Client: What surface does this minibinder cover on its target, a DUF1203 domain-containing protein?

The target sequence: MTFQIHGLQLPQFQPLFSLDDIALNAIGALRMVADAPNSAPCRVSLADATPGERLLLLNHRHLDVPSSPYRGDGPIFVREAAEERVPAPGEIPDMLGRRLLSARVYDAAWMMLDADVVEGRDLAERLAAWFDDPGVTAIHLHTARRGCFMALASPARA

The starting binder: MSEESKEELEELQEAAKELIEAVQEALKDNPEKLKKFEKFKESVEKLFETVESGPDKYQFARNIELILKALYAIAQERLK

Here is the predicted structure of the unmutated complex.
């Protein structure tokens, strides 16, 4: 069993890019500009912003299943110019490959079965190993230090 | 989707429509701001179309809630 990485869908963020700062502040969001390479990982395009790109920083609820105690939210970046990306099965976006990640492994009821800290360069091998267990249905990837949600991995056929 | 979640989504869509109309009325004498608001309105309408017509019609409730809070803030500022 292999895996597929998923980014977030764009339509839920598109209206927010039209807001002025007063309206953004009212919802706890912030417009920013990327000031360094590899510093602002976009969860829609699964790519870091290029310096000078406009960004939205907002709170995103990455797990919101009422029957799971693992409900969670946290800050994410979305590039204003983002396009949705669908990585191929087994493909690790460079945004993930260059980072130290916290992997959070879930079953179909969204109960956590396992967790580990994984170097991005080892992520493909670790995901494939976790998805060999048919009870594993989803893995959330977070930045290891700040704990921000990055992406979802699901089981897939190669 | 639960019956409760479907009712919540419908209530959010109705609230969004009412707030959009209020903001448009408040901006009718400011063409530059109305034009910027129309882009926001179009994006919101597209989101609701995506939610209504797709296999994931009820999954964006959180972001719709955020959009309504933003609309309410815009309306309050313009009605002062």
């Amino acid at each position: 069993m292999t895996f597929q990485i998923h980014g977030l869908q764009l339509p839920q963020f598109q209206p927010l890019f039209s807001l002025d700062d007063i309206a953004l502040n009212a919802i706890g969001a912030l417009r920013m500009v990327a000031d360094a390479p590899n510093s602002a990982p976009c969860r829609v395009s699964l790519a870091d912003a290029t310096p000078g790109e406009r960004l939205l920083l907002l709170n995103h609820r990455h797990l919101d299943v009422p029957s799971s105690p693992y409900r969670g939210d946290g800050p994410i970046f979305v590039r204003e110019a983002a396009e949705e990306r669908v990585p191929a099965p087994g493909e690790i976006p460079d945004m993930l490959g260059r980072r130290l990640l916290s992997a959070r492994v879930y079953d179909a009821a969204w109960m956590m079965l396992d967790a580990d800290v994984v170097e991005g360069r080892d992520l493909a091998e670790r995901l494939a190993a976790w998805f060999d267990d048919p009870g594993v249905t989803a893995i959330h990837l977070h930045t290891a230090r700040r704990g921000c949600f990055m992406a979802l991995a699901s089981p897939a056929r190669a | 989707m639960s019956e409760e979640s479907k009712e919540e989504l419908e209530e959010l869509q109705e609230a969004a429509k009412e707030l959009i109309e209020a903001v448009q009325e408040a901006l009718k004498d400011n063409p530059e701001k109305l034009k910027k608001f129309e882009k926001f309105k179009e994006s919101v309408e597209k989101l609701f179309e995506t939610v209504e017509s797709g296999p994931d019609k009820y999954q964006f409730a959180r972001n719709i809630e955020l959009i309504l809070k933003a609309l309410y803030a815009i309306a309050q500022e313009r009605l002062k």

Consultant: Its second and third helices lie across a mostly helical stretch near the beginning of the target chain and reach toward a neighboring strand and loop. All the structures and binding effects here come from computation, not from measurement.

Client: The first step changes binder Leu47 to Phe in helix 2 and Gln59 to Ala in helix 3. What happens?

Consultant: It scores level with the start, which remains the template, the best design so far and the base for new mutations. Phe47 rests on target Pro11 and Gln12, as leucine does. Ala59 gives up a faint touch on target Gln9, and binder Ile74 leaves target Ala23. The larger ring finds no new partner here.

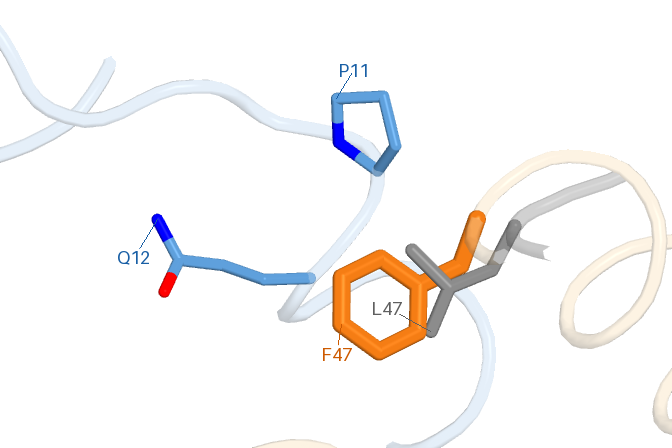
Binder Leu47 to Phe, with the old side chain in gray, the new one in orange, and target Pro11 and Gln12 in blue. The close-ups each come from a single predicted structure, whose polar contacts are dashed; the discussion ignores those that don't recur across predictions.

Client: What about Phe40 to Trp with Ser43 to Phe, both in helix 2?

Consultant: That is a predicted loss. In the template, Phe40 lies against target Pro15, Ser18 and Leu19, and Ser43 against target Gln14 and Pro15. The variant has no reliable placement, so crowding around that proline by two larger side chains is only a guess.

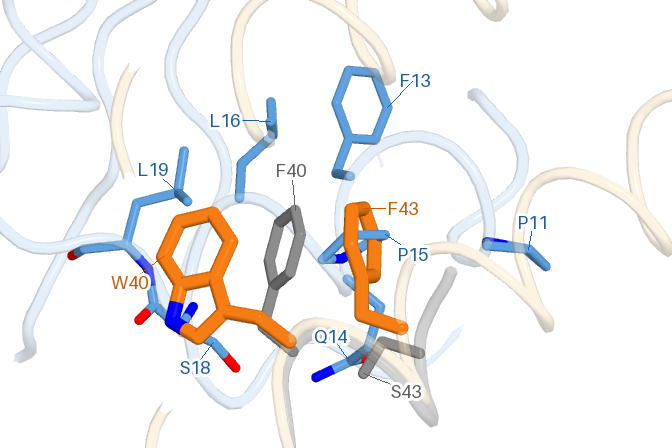
Phe40 to Trp and Ser43 to Phe, overlaid on the template's pose near target Gln14, Pro15, Ser18 and Leu19.

Client: And Phe40 to Tyr with Ala73 to Val, in helix 3?

Consultant: The pair scores below the template. Ala73 originally just grazes target Ala26, and the new contacts are uncertain. Tyrosine adds a hydroxyl that may be costly to bury near target Leu19, but either mutation could be responsible.

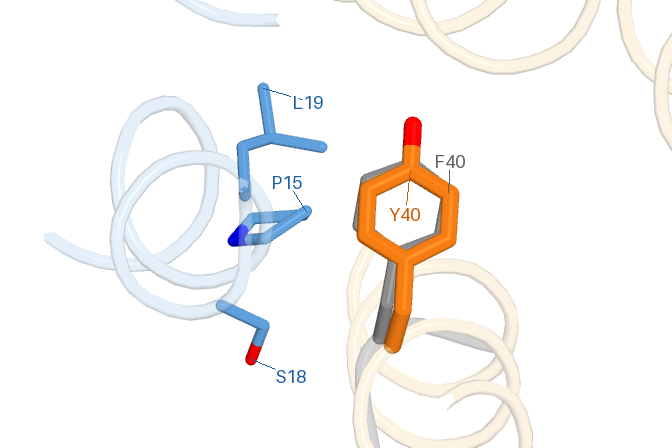
Phe40 to Tyr beside target Pro15, Ser18 and Leu19.

Client: How does Ala70 to Leu, in helix 3, fare alone?

Consultant: It brings a predicted loss. Alanine's methyl group sits against target Leu19, whereas the leucine variant cannot be placed with confidence. I infer that the helices approach too closely there to admit a long side chain.

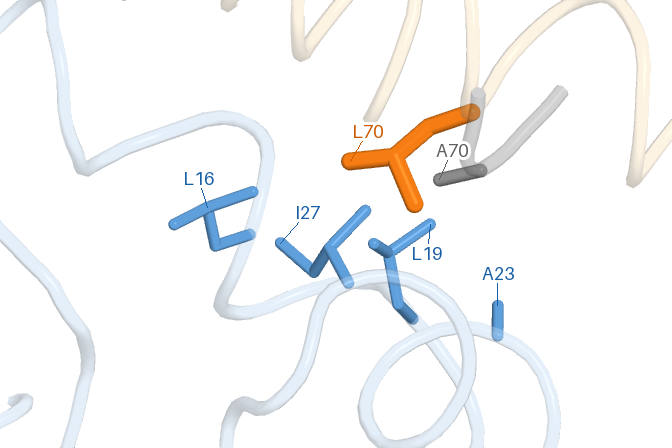
Ala70 to Leu among target Leu16, Leu19, Ala23 and Ile27.

Client: Next come Phe60 to Val and Ile67 to Glu, on the same helix.

Consultant: They score below the template, where Phe60 contacts target Gln9 and Gln12, and Ile67 meets target Pro15. How the variant sits is unclear. A carboxylate would find no partner on a nonpolar proline ring, which may contribute.

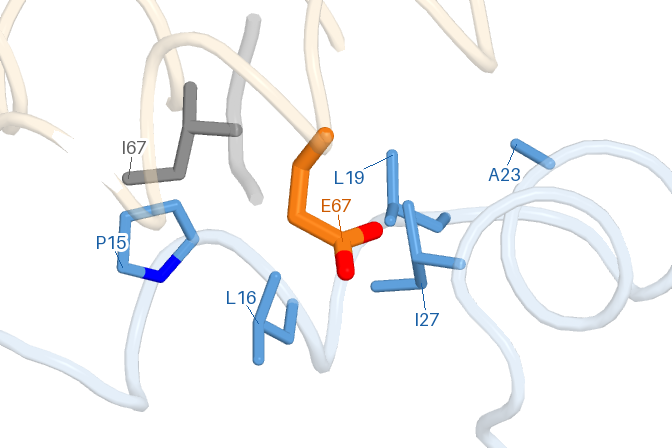
Ile67 to Glu, overlaid on the template's pose near target Pro15, Leu16 and Leu19.

Client: What of Phe60 to Ser with Ala70 to Val?

Consultant: Another predicted loss, without a dependable arrangement to inspect. Serine removes the ring beside target Gln9 and Gln12, and valine adds branching beside target Leu19. That fits a tight space at binder position 70, though the two effects cannot be separated.

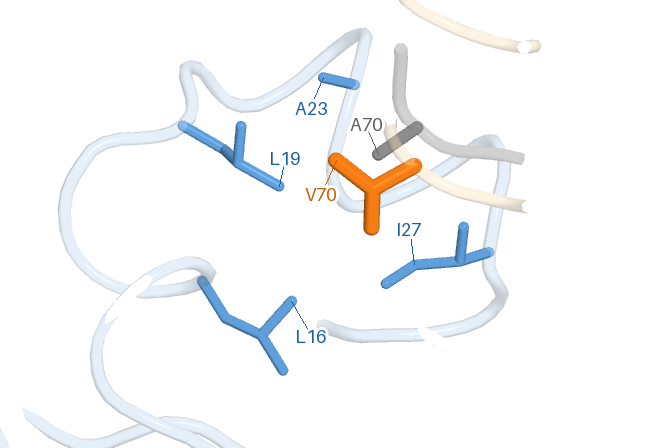
Ala70 to Val with target Leu16, Leu19, Ala23 and Ile27.

Client: Suppose Phe40 to Tyr comes with Val44 to Ile, one turn along helix 2?

Consultant: This also scores below the template. Both original residues lean on target Pro15, so enlarging them together may spoil a close fit. The modelled complex is too uncertain to confirm it.

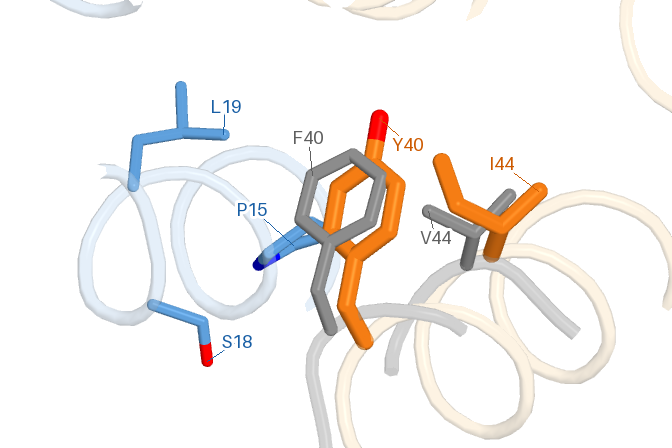
Phe40 to Tyr and Val44 to Ile, superimposed on the template's pose by target Pro15, Ser18 and Leu19.

Client: Across both helices, what do Lys39 to Ile, Phe40 to Leu, Phe60 to Val and Lys69 to Ile do?

Consultant: They give a predicted loss. In the template, Lys39 only brushes target Ser18, and Lys69 target Ile27. The variant sheds two charges and two aromatic rings, and with no trustworthy pose, the cause stays open.

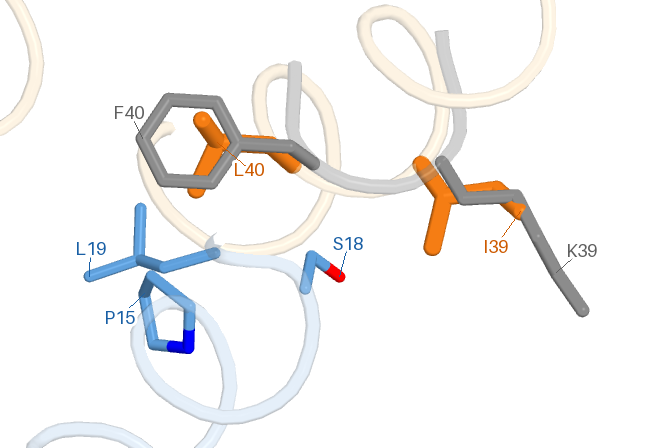
Phe40 to Leu and Lys39 to Ile near target Pro15, Ser18 and Leu19.

Client: And Gly54 to Met, in the connecting loop, with Asn63 to Gln in helix 3?

Consultant: A predicted gain, and this becomes the template. Glycine has no lasting contact, while Met54 reaches target Gln9. Gln63 keeps asparagine's packing against target Gln12 and its hydrogen bond to that residue's backbone. The added loop contact is a plausible reason, but neither mutation is tested alone.

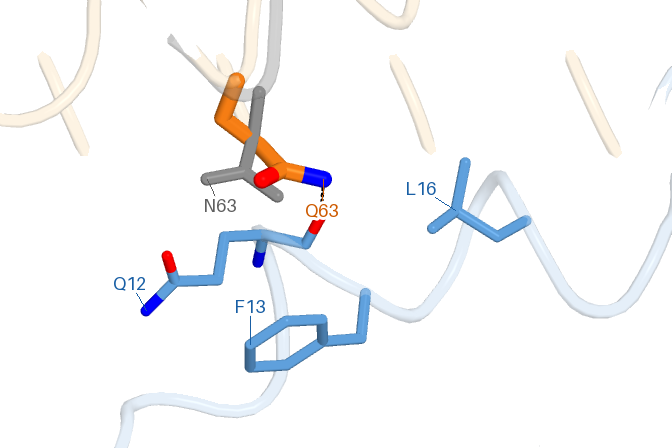
Asn63 to Gln beside target Gln12, Phe13 and Leu16.

Client: What does Phe60 to Met do by itself?

Consultant: It scores above the template and is carried forward. Phe60 presses on target Gln12, whereas Met60 hardly reaches it, and binder Gln59 now meets target His60. Perhaps the flexible, unbranched side chain lets helix 3 settle toward the target's strand. Valine and serine come with other mutations in the earlier steps, so they offer no clean comparison.

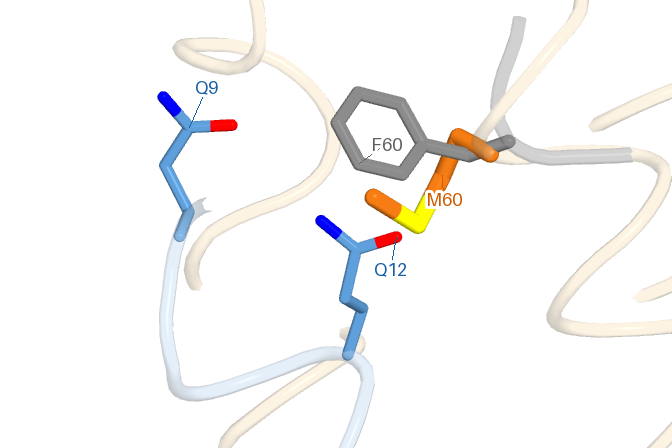
Phe60 to Met with target Gln9 and Gln12.

Client: How about two charge reversals in helix 3, Arg62 to Glu and Glu77 to Arg?

Consultant: The result is a predicted loss. Binder Arg62 lies against target Arg61, despite their like charges, and forms a salt bridge with target Asp64. Glu62 bridges to Arg61 instead but sits near the negative Asp64. Where Glu77 skims target Ile22, Arg77 packs against it and pairs with target Asp20. Binder Gln59 also loses target His60. Apparently the new salt bridges do not repay what is given up.

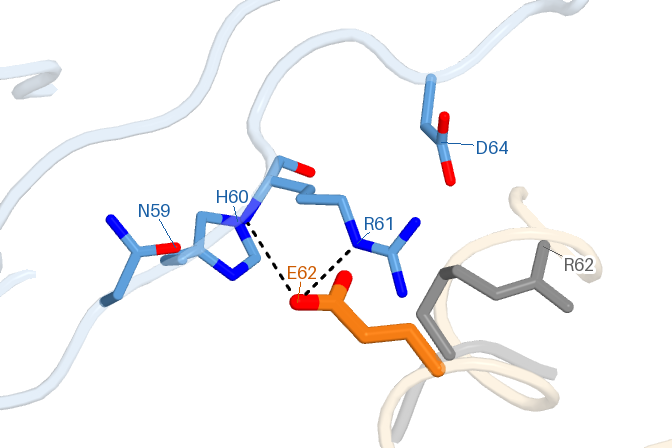
Arg62 to Glu near target Asn59, His60, Arg61 and Asp64.

Client: Then Gln63 to Thr with Lys69 to Ile?

Consultant: Together they score above the template, and both are kept. Thr63 still touches target Gln12, without the backbone hydrogen bond. Ile69 nestles against target Ala26 and Ile27, where lysine only brushes the latter. Binder Arg62 loses its salt bridge to target Asp64. Covering the nonpolar patch may outweigh those lost polar contacts, though the gain belongs to the pair.

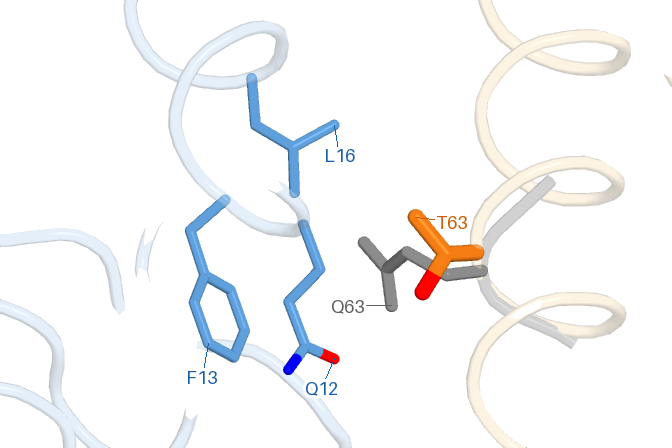
Gln63 to Thr beside target Gln12, Phe13 and Leu16.

Client: What happens with Arg62 to Tyr alone?

Consultant: A large predicted loss. Arginine rests against target Arg61, but tyrosine holds no steady contact, and the binder shifts. Binder Tyr58 leaves target Asp64 and Val65, and binder Gln59 loses a hydrogen bond to target His60. Arginine seems to help seat this end of the helix, even beside another positive charge.

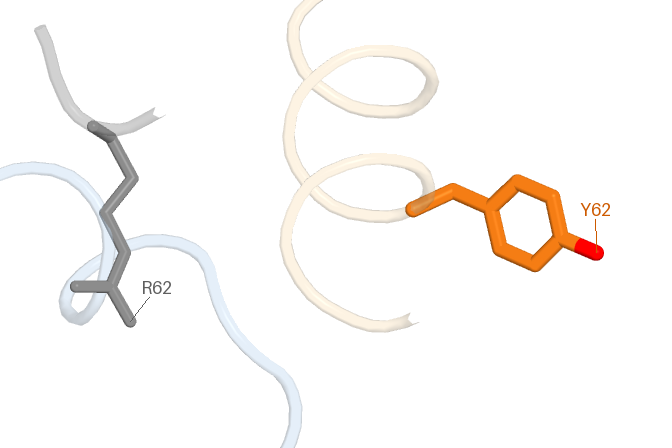
Arg62 to Tyr, with the old binder overlaid on the new pose and no target residue near enough to draw.

Client: And Phe40 to Tyr with Pro55 to Met, in the loop?

Consultant: That scores far below the template. Phe40 ordinarily covers target Pro15, Ser18 and Leu19, while Pro55 lightly touches target Gln9. The variant's contacts cannot be trusted. Removing proline may loosen the loop, but Tyr40 is also suspect, given its earlier pairings.

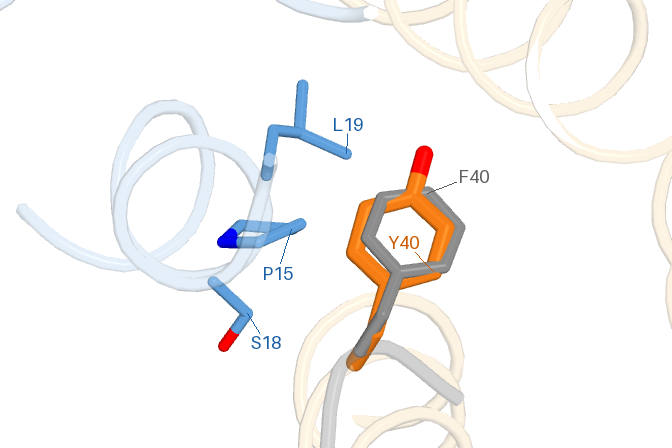
Phe40 to Tyr with target Pro15, Ser18 and Leu19.

Client: What about Leu66 to Tyr, midway along helix 3?

Consultant: The predicted loss is large. Tyr66 keeps leucine's contact with target Ile27 and adds target Leu58 and Asn59, hydrogen bonding to the latter's backbone. Other contacts appear too, including binder Ile67 on target Pro15. However, binder Gln59 loses its hydrogen bonds to target His60 and the Arg61 backbone. That may be the cost, although the contacts do not clearly explain so steep a drop.

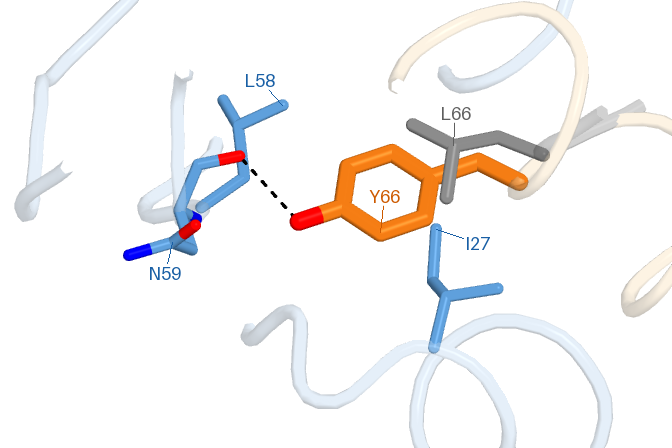
Leu66 to Tyr beside target Ile27, Leu58 and Asn59.

Client: How do Phe40 to Asn, Ser43 to Arg, Gln59 to Asn and Arg62 to Gln fare together?

Consultant: They score far below the template. The binder slides, leaving Asn40 and Arg43 with only glancing contacts around target Asp20, and binder Val44 comes off target Pro15. Binder residue 59 trades target His60 and Arg61 for a hydrogen bond from its own backbone to target Gln12. Gln62 bonds to the backbone of target Asn59 and Arg61. These polar links probably cannot replace the disrupted packing along helix 2.

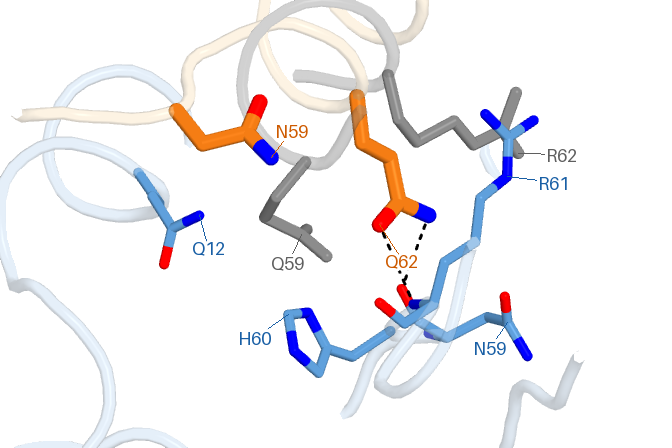
Binder Arg62 to Gln and Gln59 to Asn near target Gln12, Asn59, His60 and Arg61.

Client: And Val44 to Met with Gln59 to His?

Consultant: Again, a large predicted loss. Met44 stays on target Pro15, but His59 lacks glutamine's hydrogen bonds to target His60 and Arg61, and merely grazes target Asp64 and Val65. Binder Tyr58 loses those last two, and binder Ala70 moves from target Leu19 to Ala23. The rigid ring may be unable to mimic glutamine's amide, though methionine could share the blame.

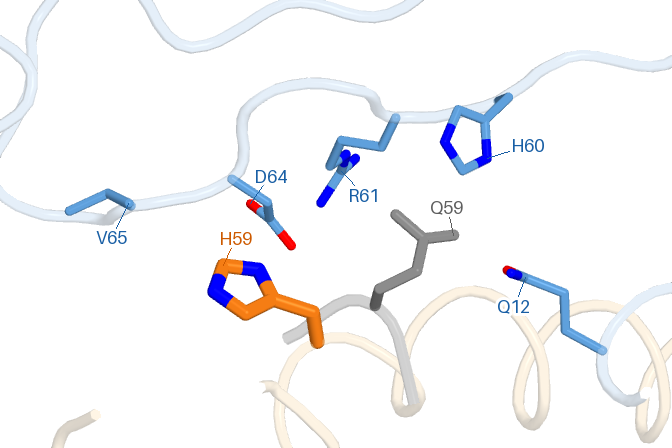
Gln59 to His with target His60, Arg61, Asp64 and Val65.

Client: What follows from Arg62 to Trp and Ile74 to Phe, both in helix 3?

Consultant: The design scores far below the template and sits differently. Trp62 leaves arginine's partner, target Arg61, for target Leu16, Ile27 and a hydrogen bond to the Gln12 backbone. Phe74 loses isoleucine's slight contact with target Leu19 and Ala23. Tryptophan may find nonpolar surface at the expense of the wider fit.

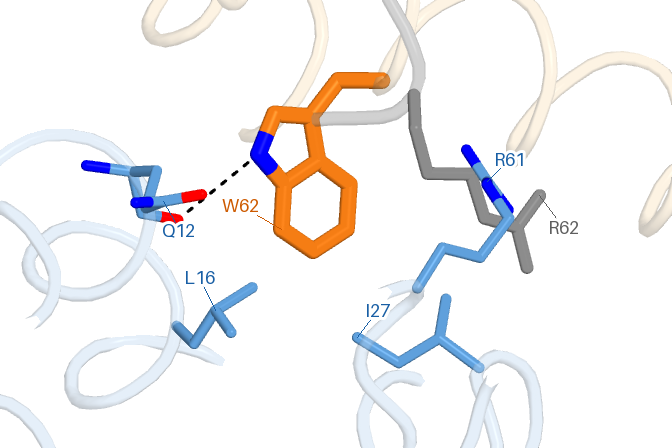
Arg62 to Trp among target Gln12, Leu16, Ile27 and Arg61.

Client: What about Ser43 to Glu, Leu47 to Phe and Thr50 to Ile in helix 2, with Tyr58 to Lys in helix 3?

Consultant: This is a predicted gain, and all four enter the template. Phe47 adds target Pro15 to leucine's partners, Pro11 and Gln12. Ile50 offers target Pro11 a less polar neighbor than threonine. Glu43 keeps target Pro15 but not Gln14. Lys58 keeps the oppositely charged target Asp64, dropping tyrosine's contacts with target Val65 and Pro66.

Elsewhere, binder Thr63 gains a hydrogen bond to the target's Gln12 backbone, Leu66 reaches target Leu16, and Ile67 meets target Pro15. Binder Val44 leaves that proline, and Gln59 leaves target His60. Better coverage of Pro11 and Pro15 may explain the gain, but no mutation is isolated, and Phe47 brings no net change in its earlier pairing.

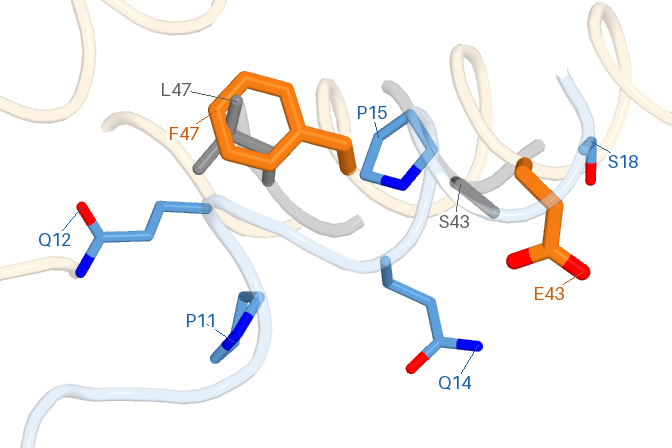
Leu47 to Phe and Ser43 to Glu near target Pro11, Gln12, Gln14, Pro15 and Ser18.

Client: Which design comes out best overall?

Consultant: That one, which scores far above the start. It carries Glu43, Phe47, Ile50, Met54, Lys58, Met60, Thr63 and Ile69.

Its sequence: MSEESKEELEELQEAAKELIEAVQEALKDNPEKLKKFEKFKEEVEKFFEIVESMPDKKQMARTIELILIALYAIAQERLK

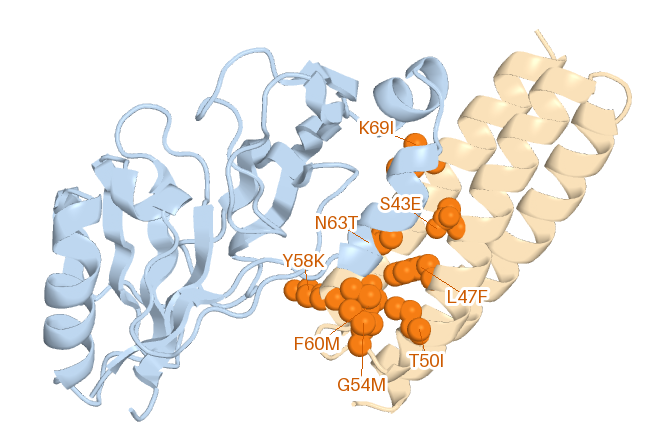
The whole final complex, with the target in pale blue, the binder in pale orange, and side chains that differ from the start as orange spheres.

Client: So what does this target want from a binder?

Consultant: The predictions favor closely fitted nonpolar side chains over its helical surface. Binder Phe40, Phe47, Ile50 and Ile67 cover the stretch around target Pro11 and Pro15, while binder Leu66, Ile69 and a small Ala70 cover target Leu16, Leu19, Ala26 and Ile27. Methionine suits binder position 60, and Met54 extends the interface to target Gln9. The favored polar contacts use the target's backbone, with binder Thr63 bonding to Gln12 and binder Gln59 to Arg61, alongside a retained binder Arg62.

The predictions argue most directly against leucine at binder position 70 and tyrosine at 62 or 66. Every replacement of Phe40 also accompanies a loss, as does a charge at 67, though always with other mutations. They favor keeping this overall fit above adding bulk or salt bridges that disturb it.